# A nanobody at the surface of VapC3

Our target is ribonuclease VapC3 from Mycobacterium tuberculosis.

Target sequence: MRASPTSPPEQVVVDASAMVDLLARTSDRCSAVRARLARTAMHAPAHFDAEVLSALGRMQRAGALTVAYVDAALEELRQVPVTRHGLSSLLAGAWSRRDTLRLTDALYVELAETAGLVLLTTDERLARAWPSAHAIG

Starting nanobody, numbered sequentially along the chain: QVQLVESGGALVQPGGSLRLSCAASGFIDGIFAMRWYRQAPGKEREWVAGISVIFGRISYEDSVEGRFTISRDDARNTVYLQMNSLKPEDTAVYYCAARAVPDPDKLRDYWGQGTQVTVSS

Co-folded model of the target and the binder:
């Protein structure tokens, strides 16, 4: 009971900005993000979930999303396959990047670098700051 | 409220093909997923195929994978089920379902009326 690609899916690190764009569907980038991630195996550092939760919460308080919509979106996030990586092994490398990146962003970059994966984001500042980060759309 | 209308069911010979359609209307902005189910006489309703509207990901029940293809037309809010290499065992009423959050309700499943597919010589 699954879609069965003939080759292994591309593995990527995804950040919270890209996931929020998918879940909230309020950005004109939503279709491009969906297309880019549809056939991928997604990875994220574990603080990813907290960042998505915080962003959806801000959107609900601002009136852009309803409580019921956020409830459903969080259930979708729980069910979609994303490999979450613990933060402790990422801390030293993230800290080493403190002069060029916000530390919460540096955790994504460190995961992408140590795993040899592309980091997919809709945050253009992060994409410009790191060569392995690719801005979607 | 989300309304779903299936069409395309017919009588076909074994080995034949059909395309089912499911048009969604009403409060469609809250749809998270669309799915096909089927129910054969005397059996429980079973899931056949689904597409995530959020993630664009598609999945199939094992017995139909390779023969059936689900697709979605965003512009028309319509989901299709292309059924090839049909077998007598595929005979069933086919139902479209949408998983949706119409404001202010909670996440719910909405169902169409069903369309009959009969595979026999």
């Amino acid at each position: 009971m699954r879609a069965s690609p003939t080759s292994p899916p591309e593995q990527v690190v995804v950040d919270a900005s890209a996931m929020v764009d998918l879940l909230a569907r309020t950005s004109d980038r939503c279709s491009a993000v969906r297309a880019r991630l549809a056939r991928t195996a997604m990875h994220a550092p574990a603080h990813f979930d907290a960042e998505v939760l915080s962003a959806l919460g801000r959107m609900q308080r601002a009136g852009a999303l309803t409580v019921a919509y956020v409830d459903a979106a969080l259930e979708e996030l729980r069910q979609v396959p994303v490999t979450r990586h613990g933060l402790s092994s990422l801390l030293a490398g993230a800290w080493s990047r403190r002069d060029t990146l916000r530390l919460t962003d540096a955790l994504y970059v460190e995961l992408a670098e140590t795993a040899g994966l592309v980091l997919l984001t809709t945050d253009e500042r992060l994409a410009r700051a790191w060569p392995s980060a690719h801005a979607i759309g | 409220q989300v309304q779903l209308v299936e069409s395309g069911g017919a009588l076909v010979q074994p080995g034949g093909s059909l395309r089912l359609s499911c048009a969604a209307s009403g409060f469609i902005d809250g749809i998270f997923a669309m799915r096909w189910y089927r129910q054969a006489p005397g059996k429980e309703r079973e899931w056949v195929a689904g597409i995530s509207v959020i993630f664009g990901r598609i999945s199939y029940e094992d017995s139909v994978e390779g023969r059936f293809t689900i697709s979605r037309d965003d512009a028309r809010n319509t989901v299709y089920l292309q059924m090839n290499s049909l077998k007598p065992e595929d005979t069933a009423v086919y139902y479209c379902a949408a998983r949706a959050v119409p404001d202010p309700d909670k996440l719910r499943d909405y169902w169409g009326q069903g369309t009959q597919v009969t595979v026999s010589s």

Every structure and binding change here is a computational prediction, not an observation.

## Across the three CDR loops

We begin with p.Gly30Trp, p.Ile54Gln, p.Ser59Met and p.Asp105Ile. The nanobody's Ile54, in CDR2, rests against target Leu22, Leu23 and Arg25, and its backbone hydrogen-bonds to target Arg34. Gly30 in CDR1 grazes target Arg25, Asp105 in CDR3 grazes target Ala68, and Ser59 in CDR2 has no lasting partner.

This mutant is predicted to bind far more weakly than the start, and cannot be placed reliably. Putting polar glutamine against leucines is a plausible cause, but any of the four substitutions could contribute.

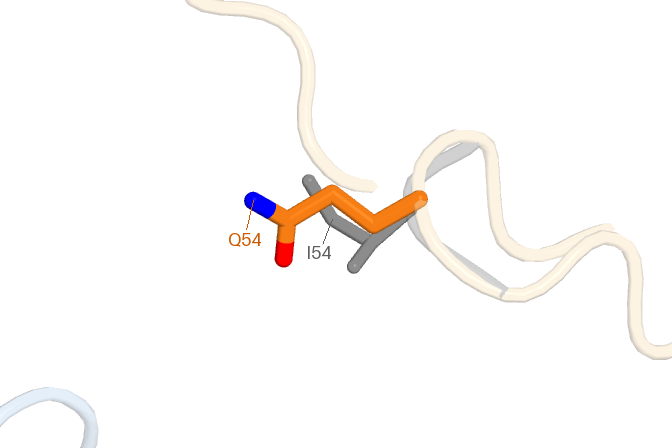
Here is p.Ile54Gln, with the old binder overlaid on the new pose, the old side chain gray and the new orange; target residues, blue elsewhere, are too distant to appear. Each close-up shows one of several predicted models, with close polar atoms joined by dashes; some don't hold up in repeat predictions, and the text doesn't count them.

Next come p.Phe32His, p.Arg57Gly, p.Arg99Tyr and p.Val101Lys. Phe32 in CDR1 lies across target Tyr69, Ala72, Ala73 and Glu76. Arg57 in CDR2 touches target Ala38 and hydrogen-bonds to the target backbone at Leu37 and Thr40. In CDR3, Arg99 brushes target Glu75 and Gln79, while Val101 sits on target Ala68.

We get a far poorer predicted binder, again without a trustworthy pose. Lost nonpolar packing and lost hydrogen bonds are both reasonable suspects.

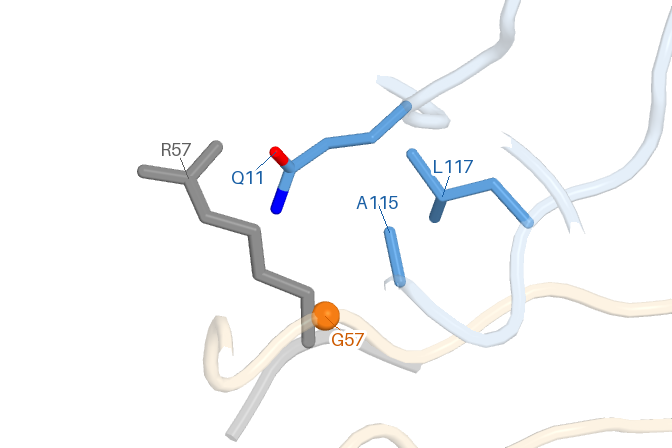
The old binder is overlaid on the new pose at p.Arg57Gly, with target Gln11, Ala115 and Leu117.

What about p.Val101Trp alone, enlarging the side chain that meets target Ala68? The mutant is predicted to bind much more weakly, and its placement is uncertain. Since valine and tryptophan are both hydrophobic, the likely trouble is fitting a large ring against the target helix.

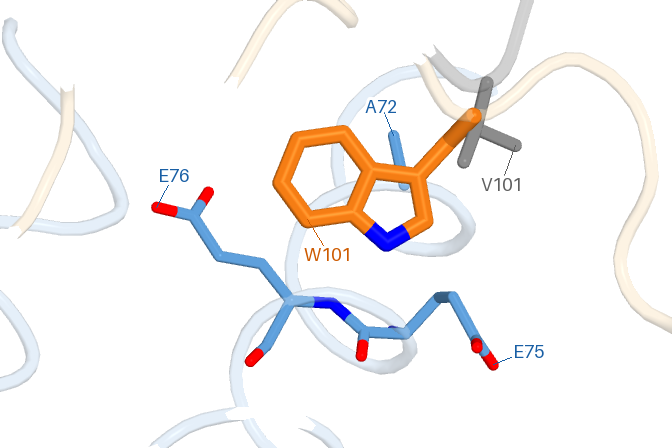
The old binder is overlaid on the new pose at p.Val101Trp, with target Ala72, Glu75 and Glu76.

## Around target Arg25 and Arg34

Still working from the start, we pair p.Asp29Asn with p.Gly56Leu. Asp29 in CDR1 makes a backbone hydrogen bond to target Arg25, and Gly56 in CDR2 skims target Arg34 and Ala38.

The result is a poorer predicted binder. Asn29 keeps the bond, and Leu56 settles against target Arg34 and Ala38, while binder Arg57 loses its packing with that alanine. Leucine may be displacing its neighbor, though contacts also form elsewhere and the cause is unclear.

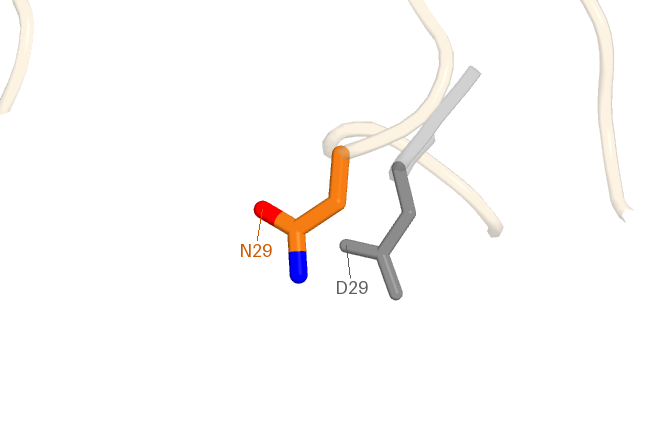
This is p.Asp29Asn, with no target residue near enough to draw.

Now p.Asp29Asn comes with p.Asp103Pro, replacing a CDR3 aspartate that only just reaches target Thr66. This mutant is predicted to bind slightly more tightly and becomes the incumbent, the design we build on. Asn29 retains the backbone bond to target Arg25, and Pro103 makes no regular contact. Removing negative charge or stiffening CDR3 might help, but the contacts offer no explanation.

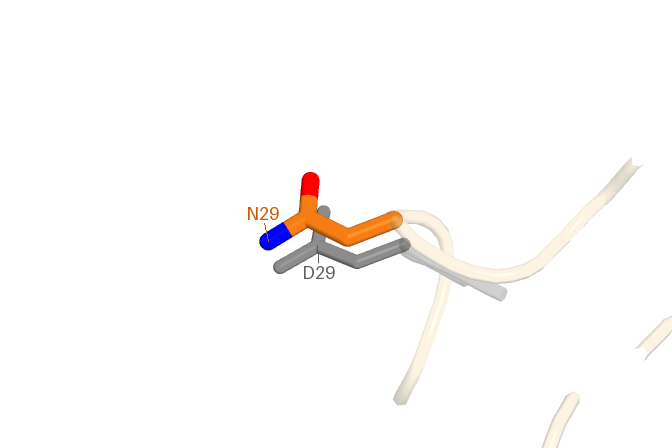
We see p.Asp29Asn in this mutant, with no target residue within drawing distance.

To that incumbent we add p.Gly30Asn and p.Gly56Leu. Gly30 lightly touches target Arg25 and Tyr69, as Gly56 does target Arg34. Predicted binding is essentially unchanged, so the incumbent stays. Asn30 remains marginal, while Leu56 leans on target Arg34 and binder Arg57 on target Val80. Extra contact evidently need not improve a prediction.

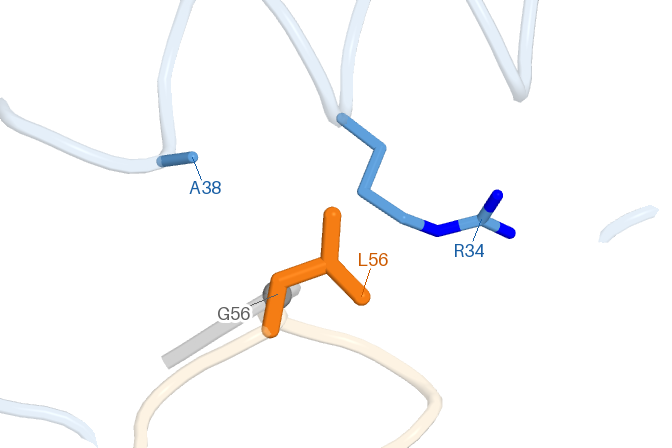
The substitution p.Gly56Leu appears with target Arg34 and Ala38.

## CDR2 and the edges of CDR3

Consider p.Arg57Ser with p.Pro104Met. In the incumbent, Arg57 merely brushes target Ala38 and Val80, and Pro104 in CDR3 has no consistent contact.

The mutant is predicted to bind slightly more weakly and is dropped. Neither new side chain engages the target, although other binder residues pick up target Met1 and Arg2. Losing arginine's reach or proline's rigidity could account for the small cost.

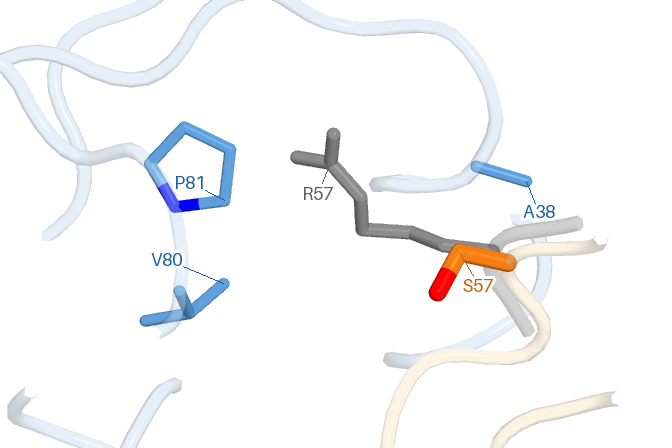
Target Ala38, Val80 and Pro81 are drawn around p.Arg57Ser.

With p.Lys106Thr, we shorten a CDR3 lysine that has no stable partner. Predicted binding stays about level, and we keep the lysine. Thr106 only grazes target Ala68, which suggests that this position contributes little with either side chain.

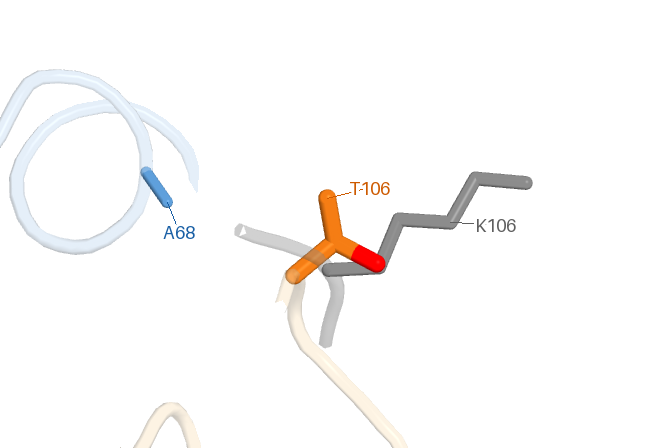
Here p.Lys106Thr is shown with target Ala68.

Now take p.Phe32Tyr, p.Val53Asp, p.Phe55Val and p.Asp105Tyr. In CDR2, Phe55 nestles among target Met19, Leu22, Glu76 and Val80, and the Val53 backbone bonds to target Arg34. Phe32 covers the target helix around Ala72, and Asp105 skims target Ala68.

This is a far poorer predicted binder, with no dependable pose. Shrinking Phe55 probably leaves a largely hydrophobic patch underfilled, though the added charge or either tyrosine could also be responsible.

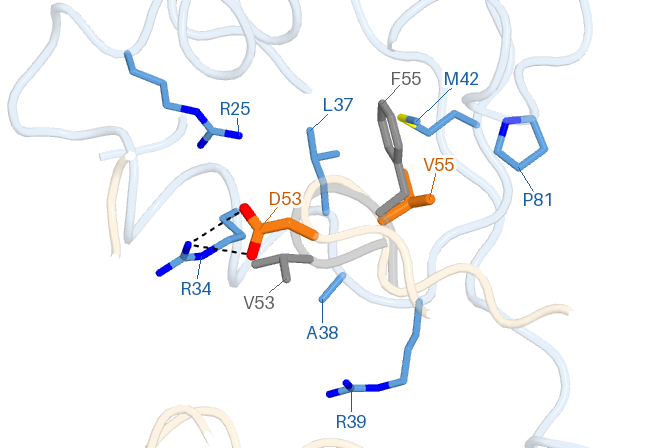
The old binder is overlaid on the new pose at p.Phe55Val and p.Val53Asp, with target residues including Arg25, Arg34, Leu37 and Met42.

Then p.Gly56Glu puts an acid where glycine barely reaches target Arg34. The mutant is predicted to bind a little more weakly, leaving the incumbent in place. Glu56 lies against the arginine without forming a salt bridge, and the nanobody's framework Asp74 loses its own bridge to it. The new acid may be disturbing an existing charge pair.

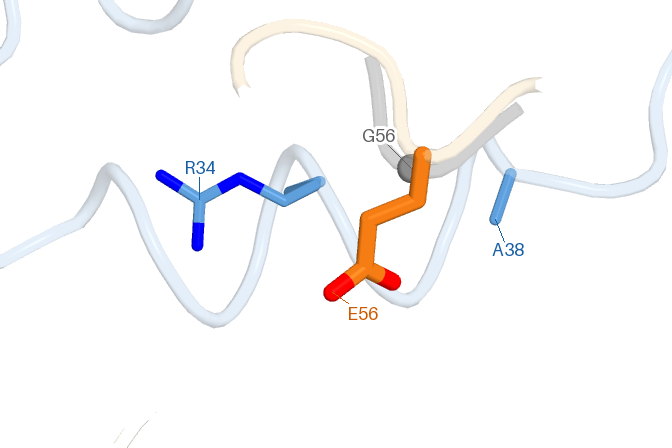
This view shows p.Gly56Glu with target Arg34 and Ala38.

## The helix around target Glu76

Our next mutant combines p.Ile28Thr in CDR1 with p.Arg99Lys and p.Pro102Asn in CDR3. None of the old residues holds a steady target contact in the incumbent.

It is predicted to bind more tightly, and all three substitutions carry forward. Lys99 forms a salt bridge with target Glu76, while Thr28 and Asn102 stay unengaged. That bridge is the visible candidate, but the other substitutions could be helping through loop shape.

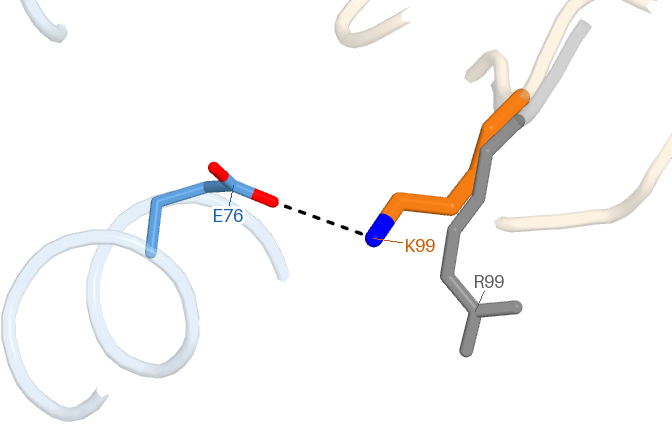
We see p.Arg99Lys alongside target Glu76.

Within CDR1, we try p.Asn29Glu, p.Gly30Ile and p.Phe32Met. Asn29 has its backbone bond to target Arg25, Gly30 brushes target Arg25 and Tyr69, and Phe32 spans target Tyr69, Ala72, Ala73 and Glu76.

The outcome is a much poorer predicted binder, which we discard. Met32 no longer reaches target Ala73. Binder residues 29 and 31 lose their backbone bonds to target Arg25, and Val53 loses its bond to target Arg34. Together, the substitutions seem to unseat CDR1 and disturb CDR2 beside it.

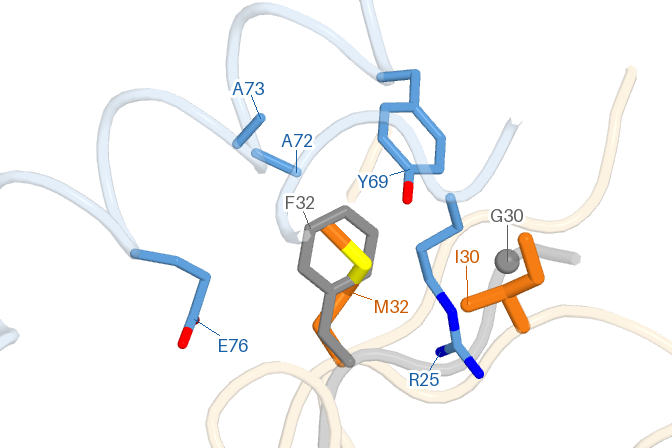
Both p.Phe32Met and p.Gly30Ile appear with target Arg25, Tyr69, Ala72, Ala73 and Glu76.

Now p.Gly30Asn and p.Gly56Leu return, joined by p.Pro104Ser and p.Arg108Val. Gly30 skims target Arg25 and Tyr69, Gly56 skims target Arg34 and Ala38, and neither CDR3 residue has a regular partner.

This slightly better predicted binder becomes the incumbent. Leu56 rests on target Arg34, binder Phe55 reaches target Leu23, and binder Ser52 hydrogen-bonds to target Glu76. Meanwhile, the binder gives up the Lys99 salt bridge and the Arg57 bonds to the target backbone. The glycine substitutions were neutral together earlier, so the gain may depend on the CDR3 changes or the newer background.

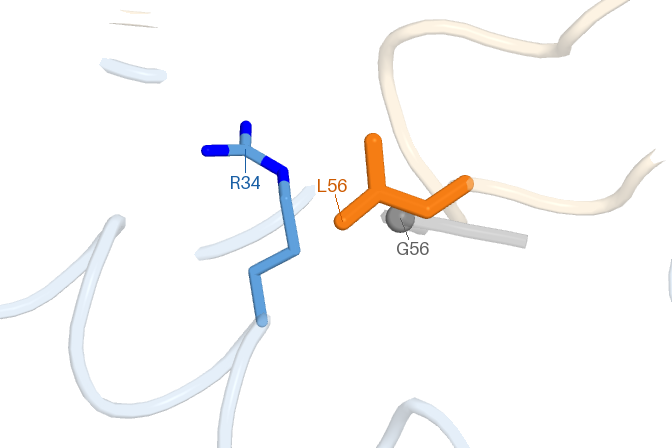
Target Arg34 is drawn beside p.Gly56Leu.

## Where CDR1 and CDR2 meet the target

What happens with p.Ile54Phe alone? Ile54 currently fits against target Leu22, Leu23, Arg25 and Glu76, with a backbone bond to target Arg34.

The mutant is predicted to bind far more weakly, so isoleucine stays. Phe54 keeps the backbone bond but loses target Leu22, and binder Phe32 and Phe55 both lose their packing against target Glu76. The ring probably fits badly enough to pry its neighbors away.

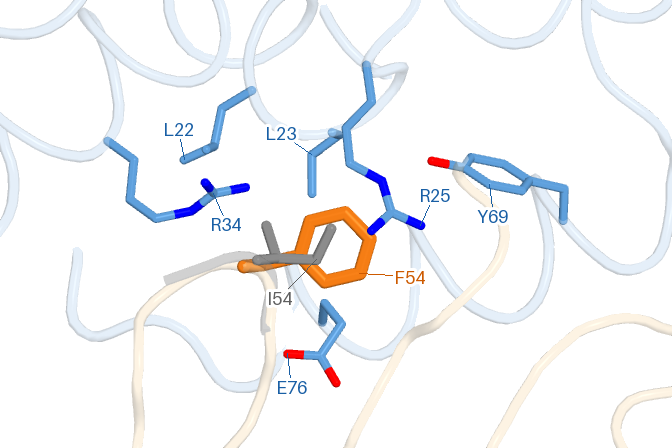
Here is p.Ile54Phe among target Leu22, Leu23, Arg25, Arg34, Tyr69 and Glu76.

We turn to p.Asn29Phe with p.Asn102Pro, which restores the original proline. Asn29 now lies against target Arg25 and hydrogen-bonds to its backbone, while Asn102 has no steady partner.

This one is a poorer predicted binder and is set aside. The pose shifts: Phe29 disengages, Pro102 meets target Asp71 and Glu75, binder Ile31 loses its bond to target Arg25, and binder Phe32 leaves target Tyr69 and Ala72. Earlier incumbents accommodated Pro102, so suspicion falls more on Phe29, without proof.

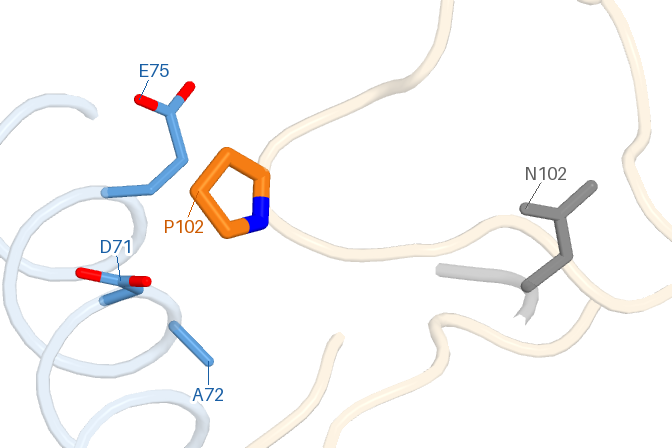
The old binder is overlaid on the new pose at p.Asn102Pro, with target Asp71, Ala72 and Glu75.

With p.Ala33Thr, we enlarge a CDR1 residue that has no persistent target contact. The mutant is predicted to bind slightly more tightly and takes over as incumbent. Thr33 just touches target Glu76, while packing is lost between binder Asn29 and target Arg25, and between binder Ile54 and target Glu76. These contacts do not explain the gain.

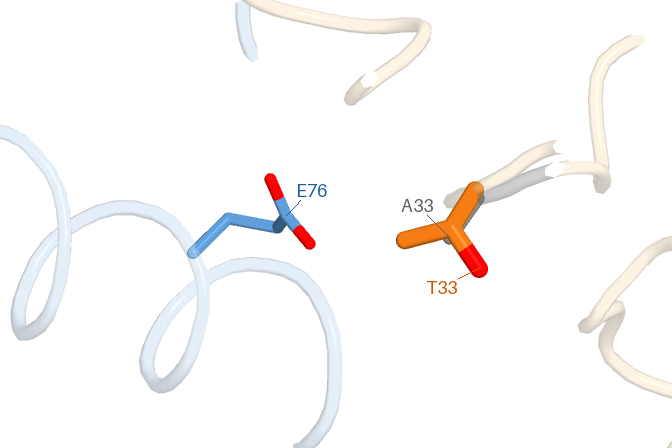
The substitution p.Ala33Thr is shown with target Glu76.

## The whole interface

That incumbent is our best design, a far better predicted binder than the start, with a confidently modelled interface. It carries p.Ile28Thr, p.Asp29Asn, p.Gly30Asn, p.Ala33Thr, p.Gly56Leu, p.Arg99Lys, p.Pro102Asn, p.Asp103Pro, p.Pro104Ser and p.Arg108Val.

Final sequence: QVQLVESGGALVQPGGSLRLSCAASGFTNNIFTMRWYRQAPGKEREWVAGISVIFLRISYEDSVEGRFTISRDDARNTVYLQMNSLKPEDTAVYYCAAKAVNPSDKLVDYWGQGTQVTVSS

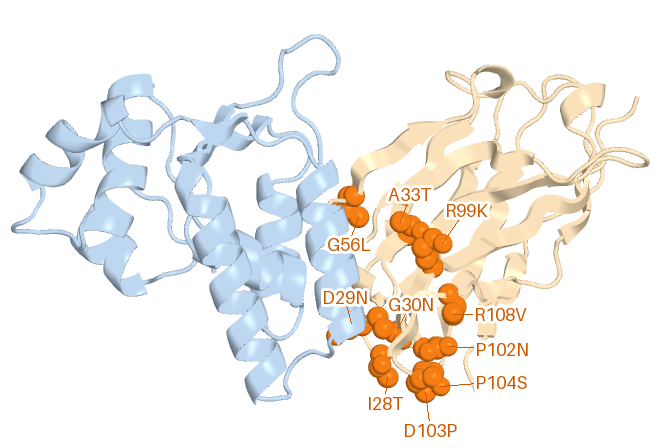
The final complex shows the target in pale blue and the binder in pale orange, with side chains that differ from the start as orange spheres.

So what does VapC3 want? The predictions favor keeping the nanobody's original hydrophobic contacts: aromatic Phe32 across the target helix from Tyr69 to Glu76, branched Ile54 against target Leu22 and Leu23, and aromatic Phe55 among those leucines, Met19 and Val80. Aliphatic Val101 and Leu107 cover target Ala68 and Ala72. Of these positions, only 54 and 101 are tested singly.

Around that core, they favor backbone hydrogen bonds from binder residues 29 and 31 to target Arg25, and from 53 and 54 to target Arg34, which also meets binder Leu56 and Asp74. Small polar side chains complete the interface, with binder Ser52 bonding to target Glu76 and binder Asp105 to target Thr66.

They disfavor large rings at binder positions 54 and 101, mildly disfavor glutamate at 56, and count against combinations that replace Phe32 or Phe55 or pull CDR1 off target Arg25. The predicted gains come from changes around the core that leave its side chains in place.